Side-chain replacements in a nanobody against an MCpol domain-containing protein

The target is an MCpol domain-containing protein from Cyanophyceae.

Target sequence: MPQRLDKELREINEGLYRVKHREEVEFDYKLELIGESLGESMANNLLICVGDGDNIGDVIDLHLLSGNLEEASKFSFQVKAALEDIATLAKSEIKASLIYVAGDDICFIVSADLNISDILTSYSEYFLKKTGKTMSFGVGRTSVEALICLRRAKVSGKGRVITSGGN

Starting nanobody, numbered sequentially along its chain: QVQLQESGGGLVQAGGSLRLSCAGSGRVSTYNIRAWFRQAPGKEREFVSSINVWVGDTVYRDSVKGRFTIARDNAANAVYLQMNSLKPEDTAVYYCAAIRTIDELTYWGQGTQVTVSS

Structure prediction before any mutation:
Amino acid sequence: MPQRLDKELREINEGLYRVKHREEVEFDYKLELIGESLGESMANNLLICVGDGDNIGDVIDLHLLSGNLEEASKFSFQVKAALEDIATLAKSEIKASLIYVAGDDICFIVSADLNISDILTSYSEYFLKKTGKTMSFGVGRTSVEALICLRRAKVSGKGRVITSGGN
Amino acid sequence: QVQLQESGGGLVQAGGSLRLSCAGSGRVSTYNIRAWFRQAPGKEREFVSSINVWVGDTVYRDSVKGRFTIARDNAANAVYLQMNSLKPEDTAVYYCAAIRTIDELTYWGQGTQVTVSS
Repeated sequence: MPQRLDKELREINEGLYRVKHREEVEFDYKLELIGESLGESMANNLLICVGDGDNIGDVIDLHLLSGNLEEASKFSFQVKAALEDIATLAKSEIKASLIYVAGDDICFIVSADLNISDILTSYSEYFLKKTGKTMSFGVGRTSVEALICLRRAKVSGKGRVITSGGN
Repeated sequence: QVQLQESGGGLVQAGGSLRLSCAGSGRVSTYNIRAWFRQAPGKEREFVSSINVWVGDTVYRDSVKGRFTIARDNAANAVYLQMNSLKPEDTAVYYCAAIRTIDELTYWGQGTQVTVSS
């Protein structure tokens, strides 16, 4: 049990606990609707993808500490625009069901039949091109698994995709 | 890197058939679109057909609908263009392209000649 990740797992679980209690009913309903949209035979064959820009707050903080409000605003807009582009392309290109885009975070659901690691790699490369910063993704069959995978991506060097099946 | 290699071109009589192949290697799987373009002498390169290799959706130029079929083989990182009922106006160099729609990055193959004699 005493793993080097114990503290980080507790912090993740505490954050997910609050989110889970708020969104649990809505999330189950949304998965059911997505399953119907993809067909009944695919209801249990879904992956949840959670992505997060790396070090975005650090760049904002640097601009603010330097009194550069215009540059902070410009960078924040670039990050938001890049995520919105990814969300749009995921919907049109892989039939993703978008859950949210907020700040530097994105969450969507896709068919498990996709080679999702290659797809998310292409989106991370786009994000880097547009913002100068890498993006990390976690993928799982549940939101908890996806968030744990995202945290693993963050602590293992950032700028990577971690899936629950591949650890 | 991404590499594409076309094959299957040649000389065929009008009404005949050919199957073009496009083999991809490297990081080609991060590119969602495979497309065929063609260019006849003295003309601009024109779109023929495409497939989204992640989900299987296809698009065809109107003049080839019903005659040409694009298909994927993801295990081989390959796509194919089955060309039936060929006409002399189909004569061109056919190019395979890998396109990543999110940032429009495009890689081209070297092309394969298709000649349709009357």

All structures and binding outcomes here are computed predictions rather than measurements.

How does S29T/I33L, in CDR1, affect the starting nanobody? The pair is predicted to impair binding, so the starting design remains the template, the best design so far and the parent of the next mutant. Ser29 hydrogen-bonds to target Asp118, while Ile33 has no consistent partner. The mutant cannot be placed reliably on the target, and either replacement could be responsible.

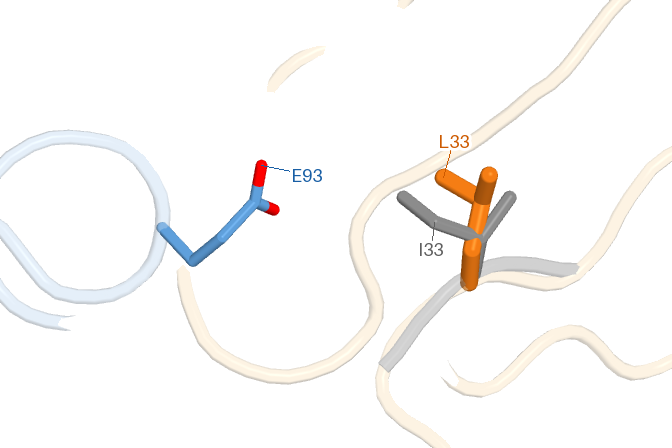
I33L near target Glu93, with the old side chain gray, the new one orange and the target blue. The close-ups each come from a single predicted structure, whose polar contacts are dashed; the discussion ignores those that don't recur across predictions.

What does R27F do in the same loop? It is predicted to diminish binding and is dropped. Arg27 forms a salt bridge with target Glu125, which uncharged phenylalanine cannot make. That loss may explain why no dependable complex emerges.

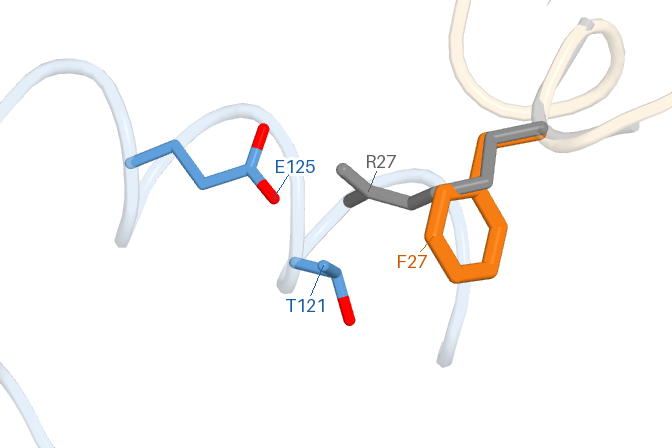
R27F beside target Thr121 and Glu125.

What follows from N32S/E104D, spanning CDR1 and CDR3? This mutant is predicted to improve binding and becomes the template. Ser32 keeps asparagine's hydrogen bond to target Glu93 and also rests against that residue, as binder Trp54 now does. Neither acid at position 104 makes steady contact. The smaller serine may allow a closer fit, although this pair alone cannot assign credit.

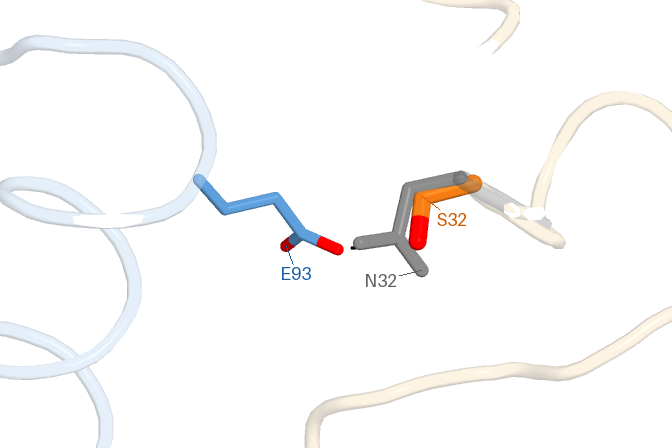
N32S beside target Glu93.

How does R27W/N52L, in CDR1 and CDR2, fare? It is predicted to impair binding severely, and neither replacement is kept. Tryptophan cannot reproduce Arg27's salt bridge to target Glu125, and leucine lacks the amide with which Asn52 can hydrogen-bond to the backbone of target Glu93. The mutant's placement is uncertain, and either loss, or both, may matter.

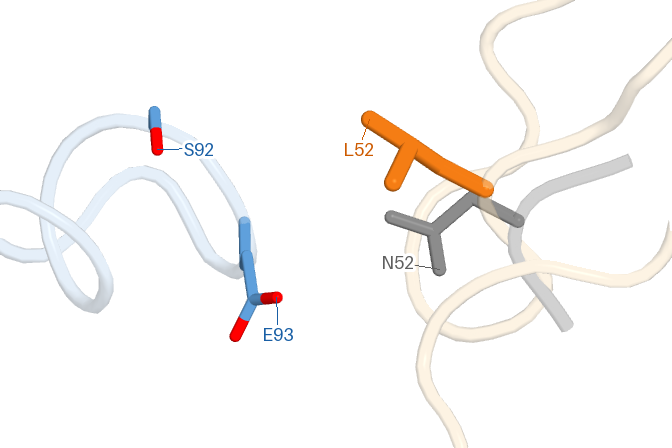
N52L near target Ser92 and Glu93.

What happens with I102N/D103F in CDR3? The change is predicted to diminish binding, so the template stands. Ile102 nestles among target Ile86, Leu89, Tyr123 and Tyr126, while Asp103 touches Tyr126 and pairs with target Lys129. No reliable arrangement is found for the mutant. Polar asparagine probably suits the hydrophobic patch poorly, but its effect cannot be separated from that of the phenylalanine.

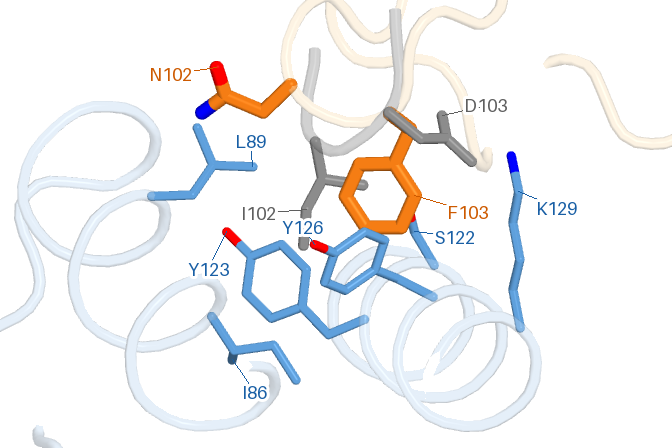
I102N/D103F among target Ile86, Leu89, Tyr123, Tyr126 and Lys129.

What is the effect of R100S, also in CDR3? It is predicted to diminish binding sharply and is discarded. Arg100, like Arg27, forms a salt bridge with target Glu125. Serine has neither the reach nor the charge, and the mutant's uncertain placement suggests that Arg27 alone is not enough.

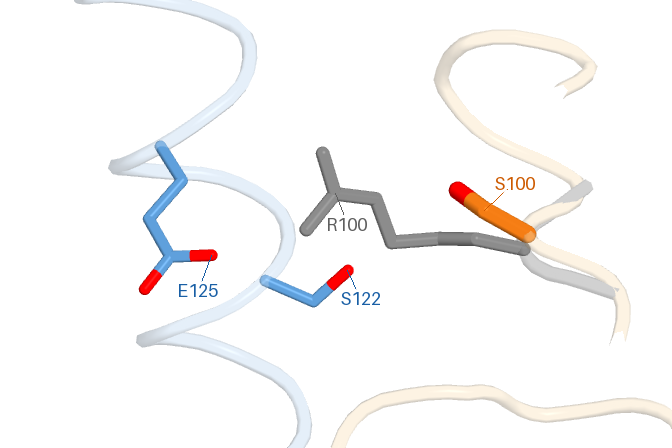
R100S near target Ser122 and Glu125.

Further along CDR3, what does T106N do? Predicted binding is essentially unchanged, and the template keeps Thr106. Neither side chain steadily contacts the target. The salt bridge from binder Asp103 to target Lys129 disappears, suggesting that it is dispensable in this setting.

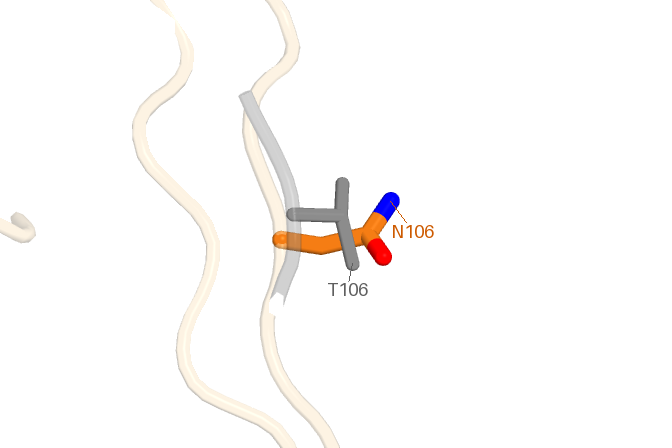
T106N, with no target residue close enough to draw.

How does S32N/T101S, in CDR1 and CDR3, compare with the template? It is predicted to impair binding and is set aside. Ser32 and Thr101 both hydrogen-bond to target Glu93. The new side chains could do so in principle, but no trustworthy complex shows whether they do, so the contacts leave the cause unresolved.

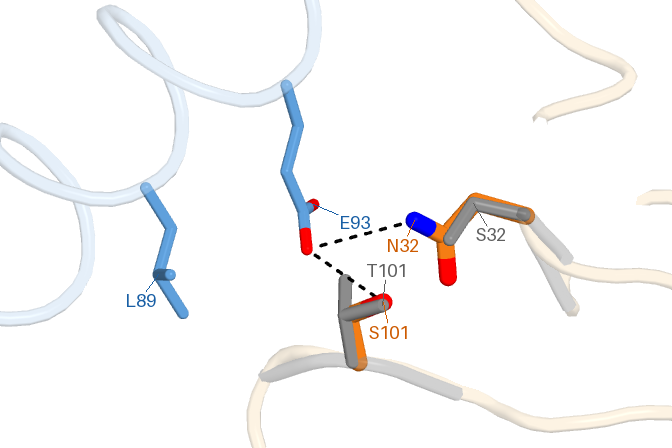
S32N/T101S near target Leu89 and Glu93.

What about T101I on its own? This replacement is predicted to boost binding greatly and enters the template. Threonine's hydrogen bond to target Glu93 gives way to isoleucine's contacts with target Leu16 and Leu89. The nanobody shifts, bringing its Phe47, Val55 and Arg100 against target Ile12, Lys95 and Ser122, respectively, while its Thr30 backbone loses a hydrogen bond to Ser122. Hydrophobic packing and the new seating appear to outweigh the lost polar contacts.

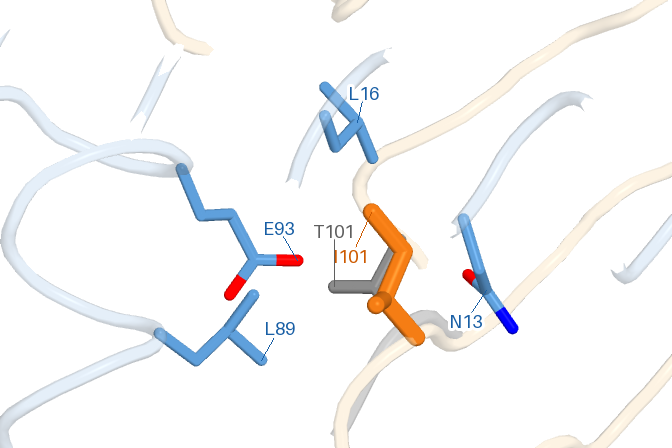
T101I among target Asn13, Leu16, Leu89 and Glu93.

What comes of W54L in CDR2? It is predicted to improve binding and is carried forward. Tryptophan lies against target Glu93, Ile94 and Ile119, whereas leucine keeps only Ile119. Binder Ser29 gains packing with target Asp118, and binder Val55 with target Leu114, although Phe47 leaves target Ile12. A smaller hydrophobic side chain may let its neighbours settle closer.

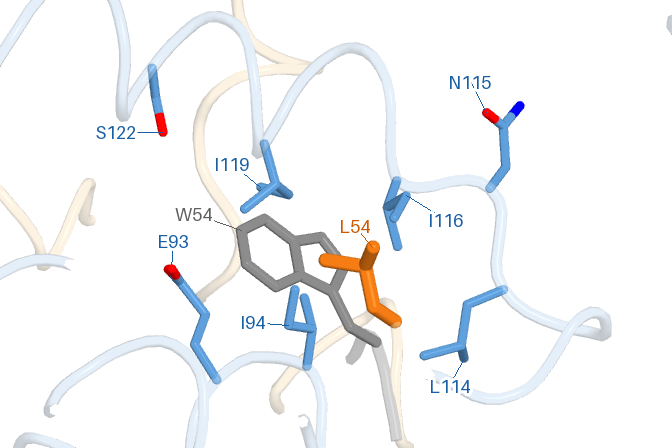
W54L near target Glu93, Ile94, Leu114 and Ile119.

What does S32N do alone in CDR1? Restoring asparagine is predicted to diminish binding, so Ser32 stays. Asn32 still touches target Glu93, but hydrogen-bonds to its backbone and also reaches target Ile119. Binder Leu54 moves from Ile119 to target Ile94 and Leu114. The larger residue may crowd Leu54, and the result supports a role for serine in the earlier N32S/E104D gain.

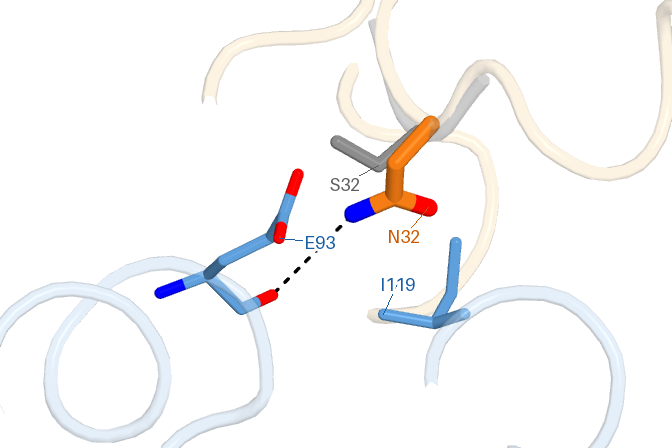
S32N beside target Glu93 and Ile119.

How does CDR3 respond to D103Y? The mutant is predicted to impair binding greatly and is not kept. Tyrosine cannot form Asp103's salt bridge with target Lys129, and the complex becomes poorly defined. Because T106N lost that bridge without a clear penalty, the ring's bulk may be part of the problem.

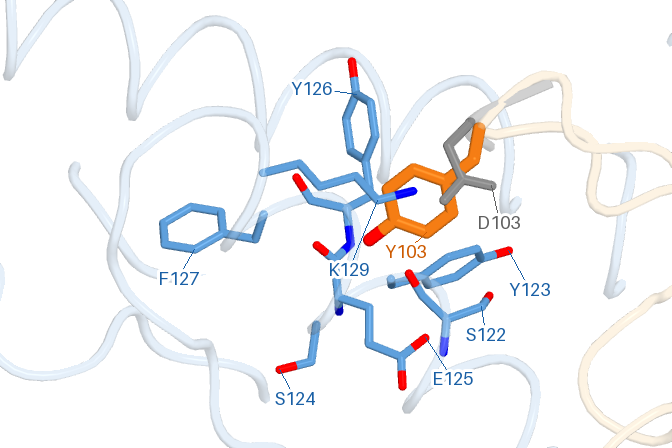
D103Y near target Glu125, Tyr126 and Lys129.

And I102V/D103Q in that loop? Together they are predicted to diminish binding substantially, leaving the template as it is. Valine retains contact with target Leu89, Ser122, Tyr123 and Tyr126 but lacks isoleucine's reach to Ile86. Neutral Gln103 leans on target Tyr126 instead of pairing with Lys129. Binder Ile33, Phe37 and Glu44 newly touch target Leu16, Ile12 and Arg4, respectively, apparently without compensating. Either replacement could drive the decline.

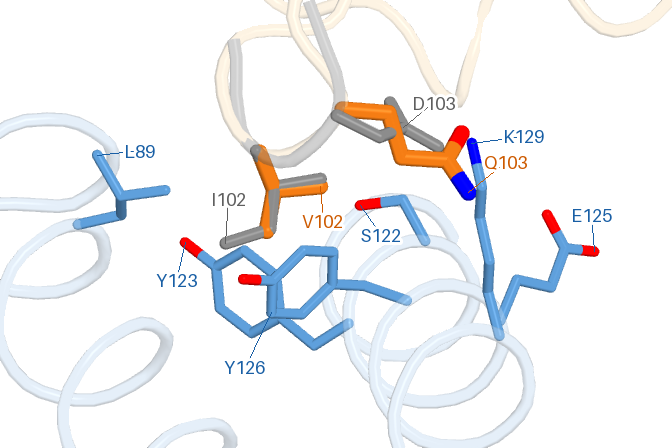
I102V/D103Q among target Leu89, Tyr123, Tyr126 and Lys129.

What results from S29F in CDR1? It is predicted to impair binding severely and is dropped. Serine fits against target Asp118 and hydrogen-bonds to it, whereas phenylalanine only grazes Asp118 and Ile119. The nanobody shifts: its Thr106 forms a backbone-to-backbone hydrogen bond with target Gln3, Tyr107 meets target Met1, and Val55 leaves target Leu114. A large nonpolar ring seems ill suited to this close polar contact.

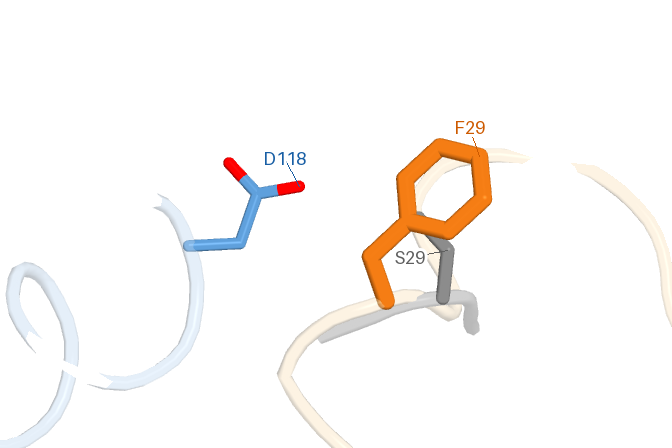
S29F beside target Asp118.

How does D57E in CDR2 turn out? It is predicted to leave binding about the same, and Asp57 is retained. Both acids form a salt bridge with target Lys95, whose flexible side chain probably accommodates the difference in length.

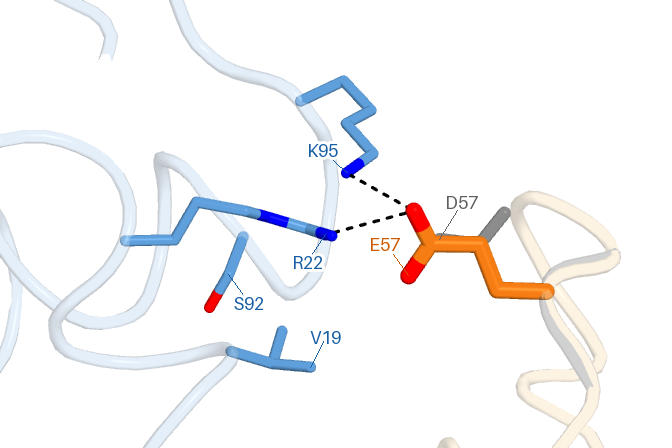
D57E near target Arg22, Ser92 and Lys95.

What does V55W do nearby? This replacement is predicted to diminish binding, so Val55 remains. Tryptophan preserves valine's contacts with target Ile94, Lys95 and Leu114 and adds a hydrogen bond to the backbone of target Glu93, a residue that binder Leu54 now touches. However, binder Asn52 loses its own bond to that backbone, and Asp57 loses its bridge to Lys95. The ring appears to gain its contact at its neighbours' expense.

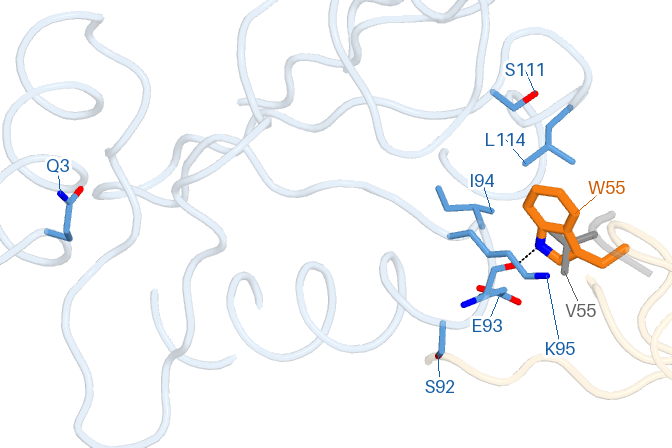
V55W among target Glu93, Ile94, Lys95 and Leu114.

The best design overall carries N32S/W54L/T101I/E104D, a combination predicted to boost binding greatly over the starting nanobody.

Its sequence: QVQLQESGGGLVQAGGSLRLSCAGSGRVSTYSIRAWFRQAPGKEREFVSSINVLVGDTVYRDSVKGRFTIARDNAANAVYLQMNSLKPEDTAVYYCAAIRIIDDLTYWGQGTQVTVSS

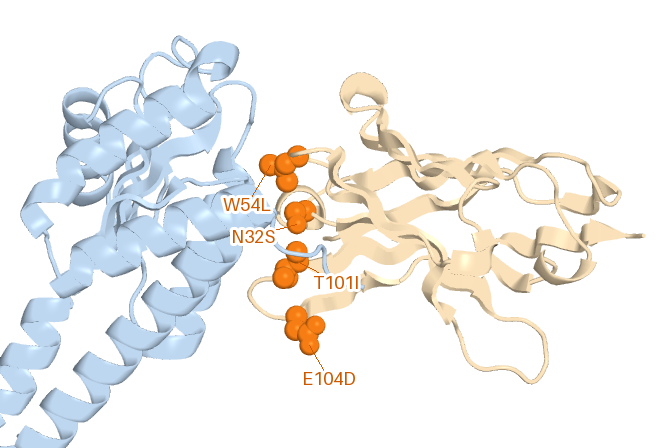
The whole final complex, with the target pale blue, the binder pale orange and the side chains of N32S/W54L/T101I/E104D as orange spheres.

Against this target, the predictions favor a core of medium-sized hydrophobic side chains. In CDR3, Ile101 meets target Leu89, and Ile102 fills the helical patch formed by target Ile86, Leu89, Ser122, Tyr123 and Tyr126. In CDR2, Leu54 covers target Ile119, while Val55 lies against target Ile94, Lys95 and Leu114.

Around that core, they favor small polar residues and complementary charges: Ser29 at target Asp118, Ser32 at target Glu93, Arg27 and Arg100 at target Glu125, Asp103 near target Lys129, and either acid at position 57 for target Lys95. Binder Thr30 and Asn52 also contact the target, though neither was tested alone. The predictions argue against aromatic bulk at binder positions 27, 29, 54, 55 and 103, against removing either arginine, and against assuming that extra contacts make a better design.